# Fitting a nanobody to a Rikenella lipocalin

The site on this lipocalin family protein, from an uncultured Rikenella sp., poses a mixed chemical problem. Its β-strands present aromatic and aliphatic side chains interspersed with aspartates and glutamates, so a binder has to cover nonpolar surface while accommodating negative charge. All structures here, and all judgments of whether an edit raises, lowers or preserves binding, come from computation rather than measurement.

Target sequence: MKKLVYAMLALSLVAFVGCKKDKDKQKEVTVDNLVGTWEVYKSYYADEDGSEWDDEWGAAAGYQSFLIIKANGTGVMEDIDEGYKSTTSFTYKIEPGYVTITDSYGDTERWTVKSLTDKGLVLESVYGNETLAIYYKRIK

Starting nanobody: QVQLVESGGGLVQPGGRLRLSCAASGFFLSVNLVQWYRQSPGTERELVAAIRMSNGKTDYGDSVKGRFTISRDNAKTTVYLEMNSLKPEDTATYYCSALLGVLDYWGRGTQVTVSS

Modelled complex:
């Protein structure tokens, strides 16, 4: 099967604030290490044919998304689009290296924790033949 | 790059009908939830309708229940809002949103104007 490759000079601004270079050591995937408020600064998408792209997130991009993880096994996804806020509740369950998130409609999604430090979180999921990676910075 | 594109808005008389479309270029199989919101100037965005992509279950705001229908095509690449019995108070910018995993994506909206 011929790969469809986009030679994207993707305007993945190396988001200066999104490239924090803490010498953070990887943390065990536990409730205590995950609790907090995480803001998306980048997402990355790839399909099986090698097409891929990056999205920039944040106030300067006009799109903010937050993952708020609470100690009681619940959380909130909050997004802000051009000043308008919406929230969605979820529950979560932790396994070694994974977080499983169940939305308010009962749909579950298992996320690989690719990286977890004091200040950074990278979640990755496979959707059929597609991969989504979400890059968070801790804000609280 | 993931993009949501709304279309089908326009000017219509009271009692008329419109069909809005939301297409997810580059969005495929794993969208959990698609929603329609609307906003009039000076108001907050109001949830209009929602569809769960895994099983097609729908939900509606009270002000549109019985008049609007959300649906999807068989390929799950387009979501529709069928709007019937339109009233002047339905005048708004209509936005679709899509939940991919834990990321919410928004379209830029399409204008619906119901004018007598």
């Amino acid at each position: 099967m011929k790969k469809l490759v986009y030679a994207m000079l993707a305007l993945s601004l190396v988001a200066f604030v999104g490239c924090k270079k803490d010498k953070d050591k990887q943390k065990e995937v536990t409730v205590d290490n995950l609790v907090g408020t995480w803001e998306v600064y980048k997402s990355y998408y790839a399909d099986e044919d090698g097409s891929e792209w990056d999205d920039e997130w944040g106030a300067a991009a006009g799109y903010q998304s937050f993952l708020i993880i609470k100690a009681n096994g619940t959380g909130v996804m909050e997004d802000i689009d051009e000043g308008y806020k919406s929230t969605t509740s979820f529950t979560y369950k932790i396994e070694p290296g994974y977080v499983t998130i169940t939305d308010s409609y009962g749909d579950t999604e298992r996320w690989t924790v690719k990286s977890l430090t004091d200040k950074g979180l990278v979640l990755e999921s496979v959707y059929g033949n597609e991969t989504l990676a979400i890059y968070y910075k801790r804000i609280k | 790059q993931v993009q949501l594109v709304e279309s089908g808005g326009g000017l219509v008389q009271p009692g008329g009908r419109l069909r809005l479309s939301c297409a997810a270029s580059g969005f495929f199989l794993s969208v959990n939830l698609v929603q329609w919101y609307r906003q009039s100037p000076g108001t907050e965005r109001e949830l209009v309708a929602a569809i769960r992509m895994s099983n097609g279950k729908t939900d509606y705001g009270d002000s549109v229940k019985g008049r609007f229908t959300i649906s999807r095509d068989n390929a799950k690449t387009t979501v529709y809002l069928e709007m019937n019995s339109l009233k002047p108070e339905d005048t708004a910018t209509y936005y679709c949103s899509a939940l991919l995993g834990v990321l919410d994506y928004w379209g830029r909206g399409t204008q619906v104007t119901v004018s007598s």

Residues are numbered sequentially along each chain, without an antibody numbering scheme. Each mutant is made from the baseline, the best design up to that point.

## F28M and Y105P

These edits replace aromatic residues in the binder's CDR1 and CDR3. The starting design has no reliable docking position, so neither residue has known contacts. Relative to the baseline, the mutant is predicted to bind worse. It also lacks a dependable pose, leaving the decline unexplained.

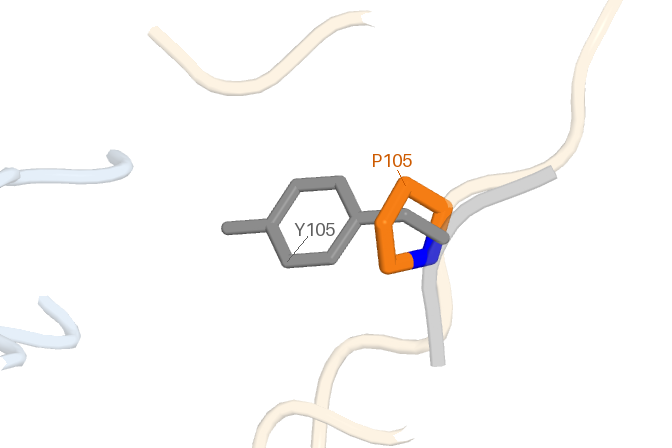
Y105P with the old binder laid onto the new pose and no target residue near enough to draw; close-ups show old side chains in gray, new ones in orange and target residues in blue. Each close-up shows one of several predicted models, with close polar atoms joined by dashes; the text goes by what most predictions agree on, which may be fewer bonds.

## S54G

This edit removes the side chain of the binder's Ser54 in CDR2, whose partners are likewise unknown. It is predicted to make a worse binder. The placement remains uncertain, so contacts offer no explanation.

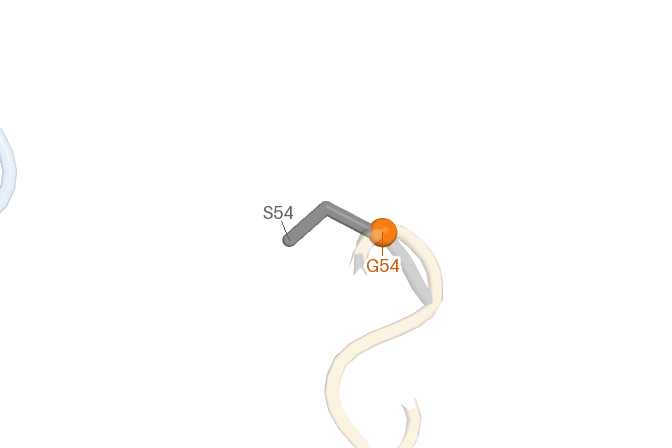
S54G with the old binder laid onto the new pose, and no target residue within drawing range.

## V102L

The binder's Val102, in CDR3 and still without assignable contacts, gains one carbon. The computed outcome is strongly positive for binding, and the mutant becomes the baseline. A defined pose emerges, with Leu102 nestled against the target's Leu67, Met77, Ile101, Trp111 and Ile134. Leucine's longer reach probably fills this hydrophobic pocket better than valine can.

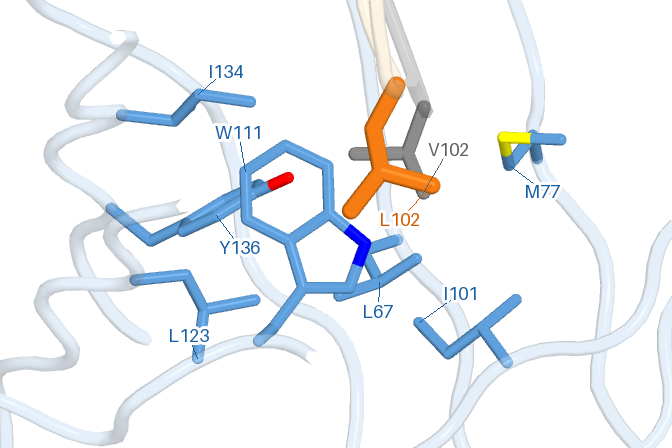
V102L among the target's Leu67, Met77, Ile101, Trp111, Leu123, Ile134 and Tyr136.

## V31F

The binder's Val31 in CDR1 has no lasting contact with the target. Replacing it with phenylalanine is expected to leave binding about as is, and the baseline stays. The ring finds no consistent partner either, while the binder's Ser30 loses a hydrogen bond to the target's Tyr45.

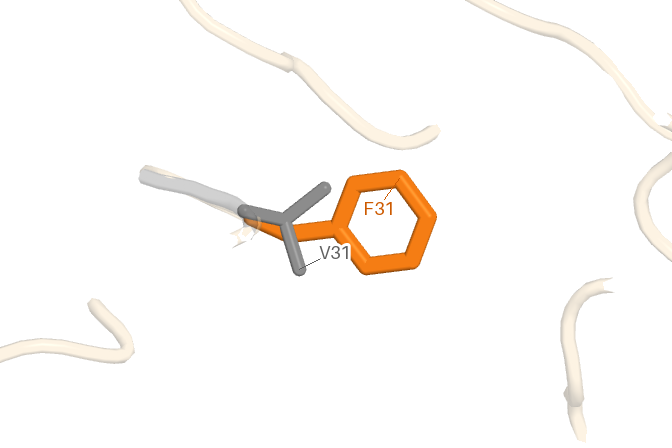
V31F, with no target residue close enough to show.

## R52E

The binder's Arg52 in CDR2 rests against the target's Tyr105 and hydrogen-bonds to its backbone. With glutamate here, the mutant is predicted to bind far worse than the baseline. The pose becomes unreliable. Glutamate cannot donate that hydrogen bond, and its charge is likely repelled by the target's nearby Asp107.

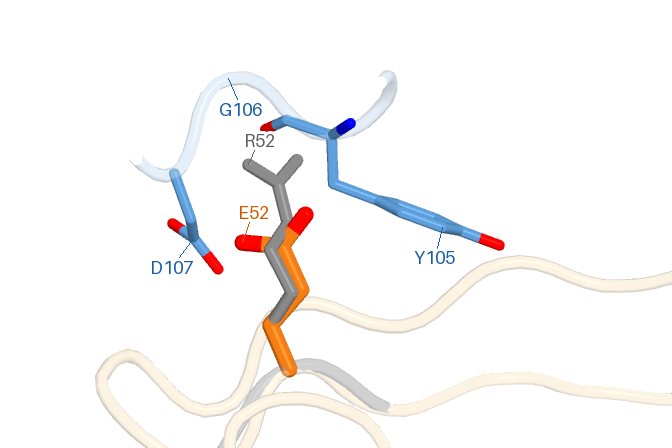
R52E laid onto the earlier pose, beside the target's Tyr105, Gly106 and Asp107.

## L99E and L102S

Two binder CDR3 leucines become polar: Leu99, which has no regular partner, and Leu102, which occupies the pocket. Together the edits are predicted to make a much worse binder. No dependable pose survives. Serine probably leaves the pocket underfilled, though the added negative charge could also contribute.

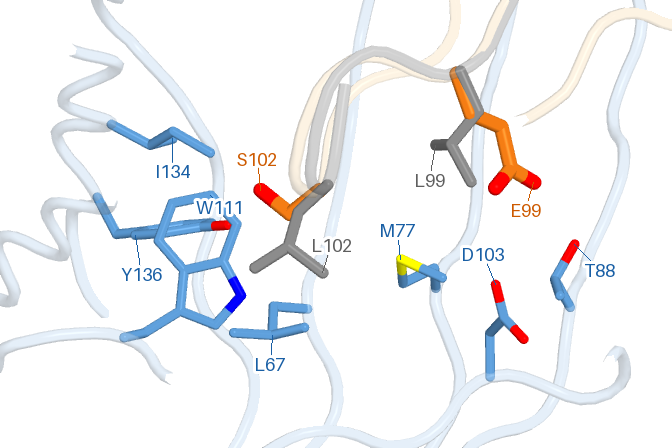
L99E and L102S laid onto the earlier pose, with target residues including Leu67, Met77, Trp111 and Ile134.

## G101H

The binder's Gly101 in CDR3 only grazes the target's Glu109, Trp111 and Leu132. With histidine in its place, the computed outcome is strongly negative for binding. The binder no longer docks reliably, which suggests that the ring has no room or that the loop needs glycine's backbone freedom.

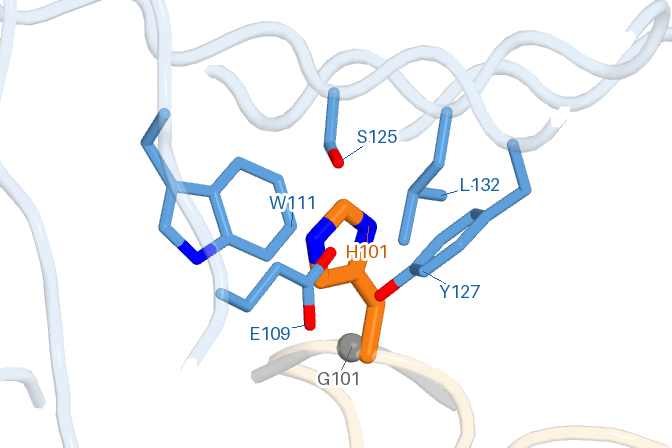
G101H laid onto the earlier pose, near the target's Glu109, Trp111, Ser125, Tyr127 and Leu132.

## F28R, L29N and D104R

The binder's Phe28 and Leu29 in CDR1 make no persistent contacts, while its Asp104 in CDR3 lies against the like-charged target Asp79. The three edits are expected to improve binding, and all are carried forward.

Arg104 now lies against Asp79. Arg28 brushes the target's Tyr45 and Glu130, and the backbones of the binder's Asn29 and Ser30 hydrogen-bond to Glu130. Relief of charge repulsion is a plausible reason, but the CDR1 edits may share the credit.

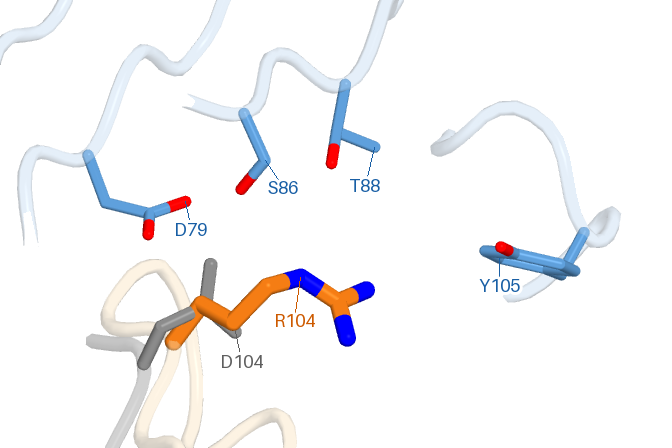
D104R beside the target's Asp79, Ser86, Thr88 and Tyr105.

## L103M

The binder's Leu103 in CDR3 sits against the target's Val40, Trp57 and Ile134. With methionine, the mutant is predicted to bind about the same, so leucine stays. Methionine touches the same three residues, suggesting that this patch accepts either nonpolar side chain.

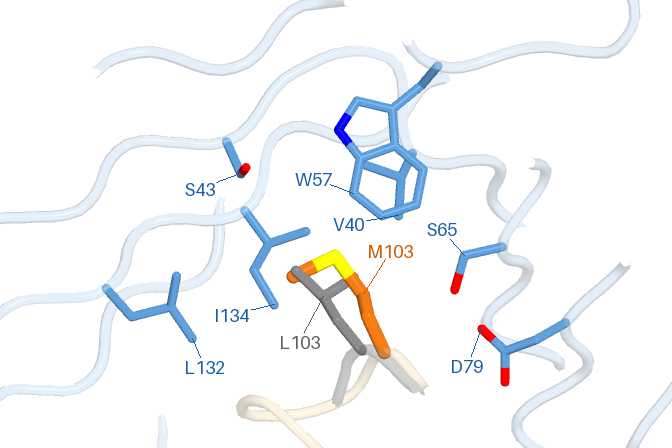
L103M with target residues including Val40, Trp57 and Ile134.

## L103H and R104V

These edits replace the binder's Leu103 on that patch and Arg104 beside the target's Asp79. They are predicted to make a worse binder. His103 hydrogen-bonds to the target's Asp79 and Tyr136 but leaves Trp57 and Ile134, while Val104 bonds through its backbone to the target's Tyr63 and Asp79. The new bonds may not repay the lost nonpolar contact and positive charge.

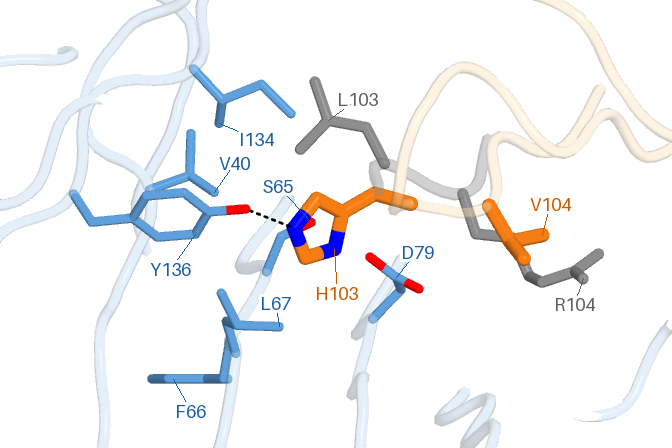
L103H and R104V near target residues including Val40, Ser65, Asp79 and Tyr136.

## V31F and N32A

In the binder's CDR1, Val31 still has no stable partner, and Asn32 lightly touches the target's Asp107 and Glu109. The computed outcome for the pair is positive for binding, and both edits join the baseline.

Phe31 now lies against the target's Glu109, Ser125, Val126, Tyr127 and Glu130, while Ala32 makes no lasting contact. The binder's Arg52 gains a salt bridge to the target's Asp103. Since V31F alone made little predicted difference earlier, the ring may need the smaller neighbor or the intervening edits to settle.

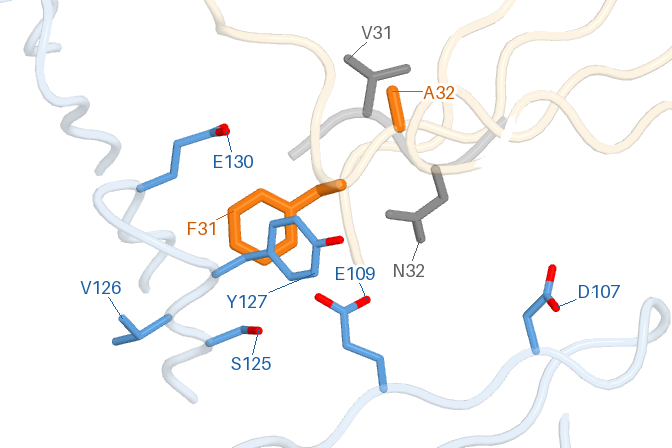
V31F and N32A with the target's Asp107, Glu109, Ser125, Val126, Tyr127 and Glu130.

## S30G, R52Q and G101V

The binder's Ser30 touches the target's Tyr127, Arg52 forms salt bridges with the target's Asp103 and Asp107, and Gly101 skims the surface around the target's Trp111. Changing all three is expected to weaken binding. Val101 meets the target's Glu109 and Trp111, but Gly30 loses contact and Gln52 forms neither bridge. Lost charge pairing is a likely factor, although no edit is isolated.

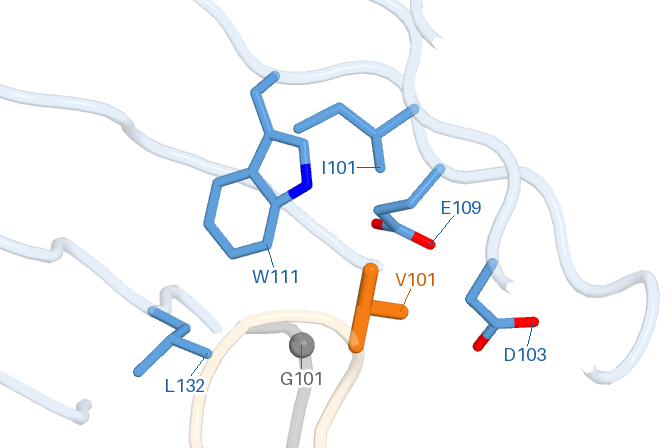
G101V near the target's Ile101, Asp103, Glu109, Trp111 and Leu132.

## A50Y

The binder's Ala50 in CDR2 touches the target's Tyr105. With tyrosine here, the mutant is expected to bind about as well as the baseline, which is kept. Tyr50 meets the same ring while the binder's Asp59 loses it, so one contact may simply be traded for another.

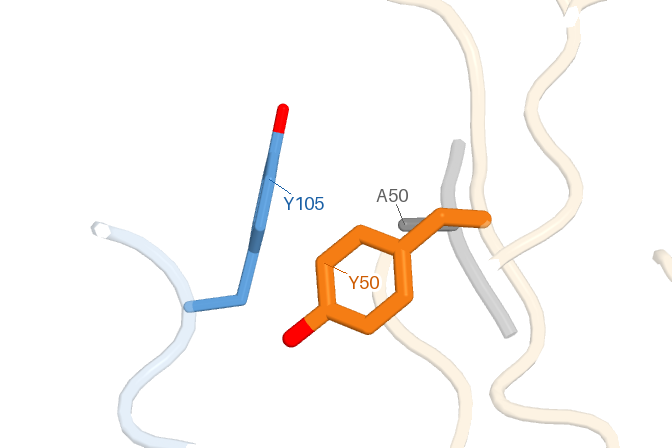
A50Y next to the target's Tyr105.

## L102R and R104Y

The binder's Leu102 fills the pocket, and its Arg104 touches the target's Asp79 and hydrogen-bonds to Thr88. The two edits are predicted to make a far worse binder. No reliable pose remains. Burying arginine's charge among nonpolar side chains is probably costly, though R104Y may add to the loss.

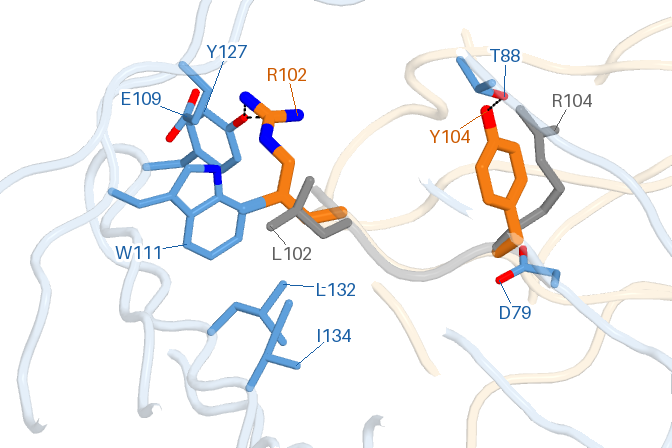
L102R and R104Y with target residues including Asp79, Thr88, Trp111 and Ile134.

## F31V, Q35T and R104W

The binder's Phe31 covers the target surface around Tyr127, Gln35 in CDR1 hydrogen-bonds to the target's Tyr105, and Arg104 meets the target's Asp79 and Thr88. The computed outcome is strongly negative for binding. The pose shifts, and neither Val31 nor Thr35 holds a contact. Trp104 keeps both partners, which points toward the CDR1 losses, although the missing charge may matter too.

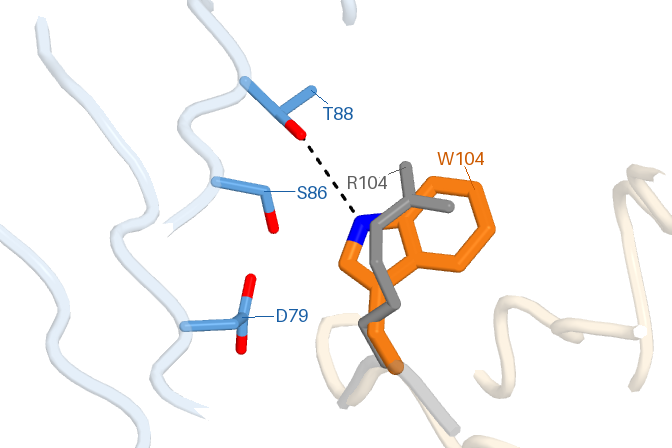
R104W beside the target's Asp79, Ser86 and Thr88.

## R28Q, S54K and L102S

The binder's Arg28 forms a salt bridge with the target's Asp49, Ser54 touches the target's Tyr127, and Leu102 sits in the pocket. These edits are expected to weaken binding greatly. The binder moves, bringing Gln28 faintly against the target's Tyr84, Lys54 to its Glu56 and Tyr63, and Ser102 into a hydrogen bond with its Tyr136. The vacated pocket is again a likely cause, though not an isolated one.

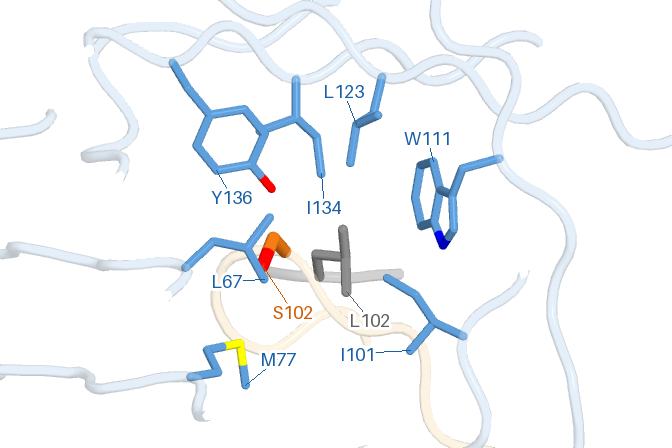
L102S among target residues including Leu67, Met77, Trp111, Ile134 and Tyr136.

## R52S

This edit alone replaces the binder's Arg52, which pairs with the target's Asp103 and Asp107. Relative to the baseline, the mutant is predicted to bind worse. Ser52 hydrogen-bonds to Asp107, but both salt bridges go, and the binder's Phe31 loses the target's Glu109 and Tyr127. Together with the glutamate and glutamine mutants, this suggests that a long, positive side chain suits the position.

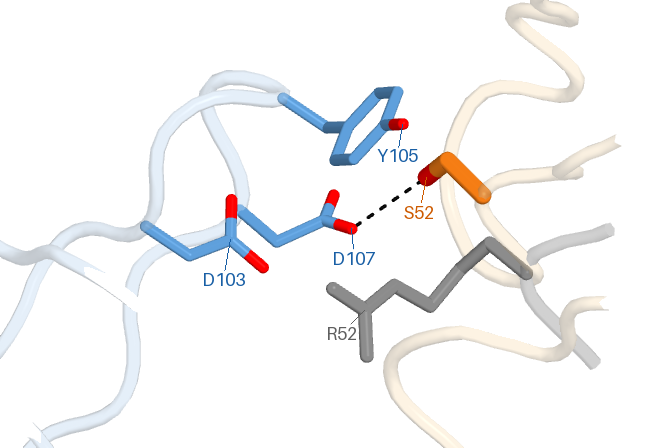
R52S near the target's Asp103, Tyr105 and Asp107.

## R28L

The binder's Arg28 touches the target's Asp47 and Glu130, pairs with Asp49 and bonds through its backbone to Tyr45. Leucine here is predicted to make an essentially unchanged binder, so arginine stays. Leu28 has no consistent partner, but the binder's Phe27 and Asn29 pick up the target's Trp53 and Tyr45. These contacts may compensate, or the salt bridge may be worth little.

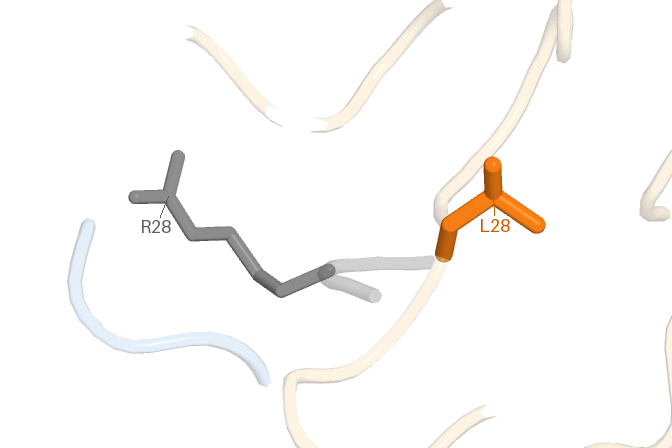
R28L with the old binder laid onto the new pose, and no target residue near enough to draw.

## What this target wants from a binder

The best design carries F28R, L29N, V31F, N32A, V102L and D104R. It has a confidently modelled interface and is predicted to bind far better than the start.

Final nanobody: QVQLVESGGGLVQPGGRLRLSCAASGFRNSFALVQWYRQSPGTERELVAAIRMSNGKTDYGDSVKGRFTISRDNAKTTVYLEMNSLKPEDTATYYCSALLGLLRYWGRGTQVTVSS

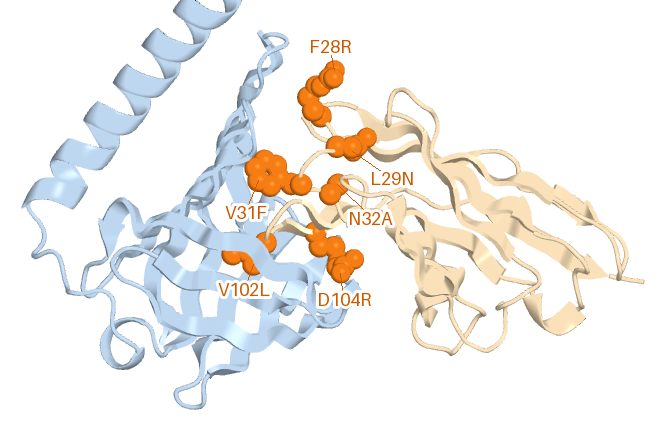
The final complex, with the target in pale blue, the binder in pale orange and side chains that differ from the start as orange spheres.

The predictions favor a nonpolar CDR3 anchor, with leucine at binder position 102 in the pocket around the target's Trp111, and leucine or methionine at 103 against the target's Val40, Trp57 and Ile134. They also favor Arg52 facing the target's Asp103 and Asp107. The binder's Arg104 near the target's Asp79, and its Phe31 with Ala32 near the target's Tyr127, are supported only as parts of combined edits. Binder positions 28 and 50 appear more tolerant.

The predictions argue against polar or charged residues at binder positions 102 and 103, though these were tried only alongside other edits. They also disfavor bulk in place of the binder's Gly101 and the loss of positive charge at 52, especially its reversal.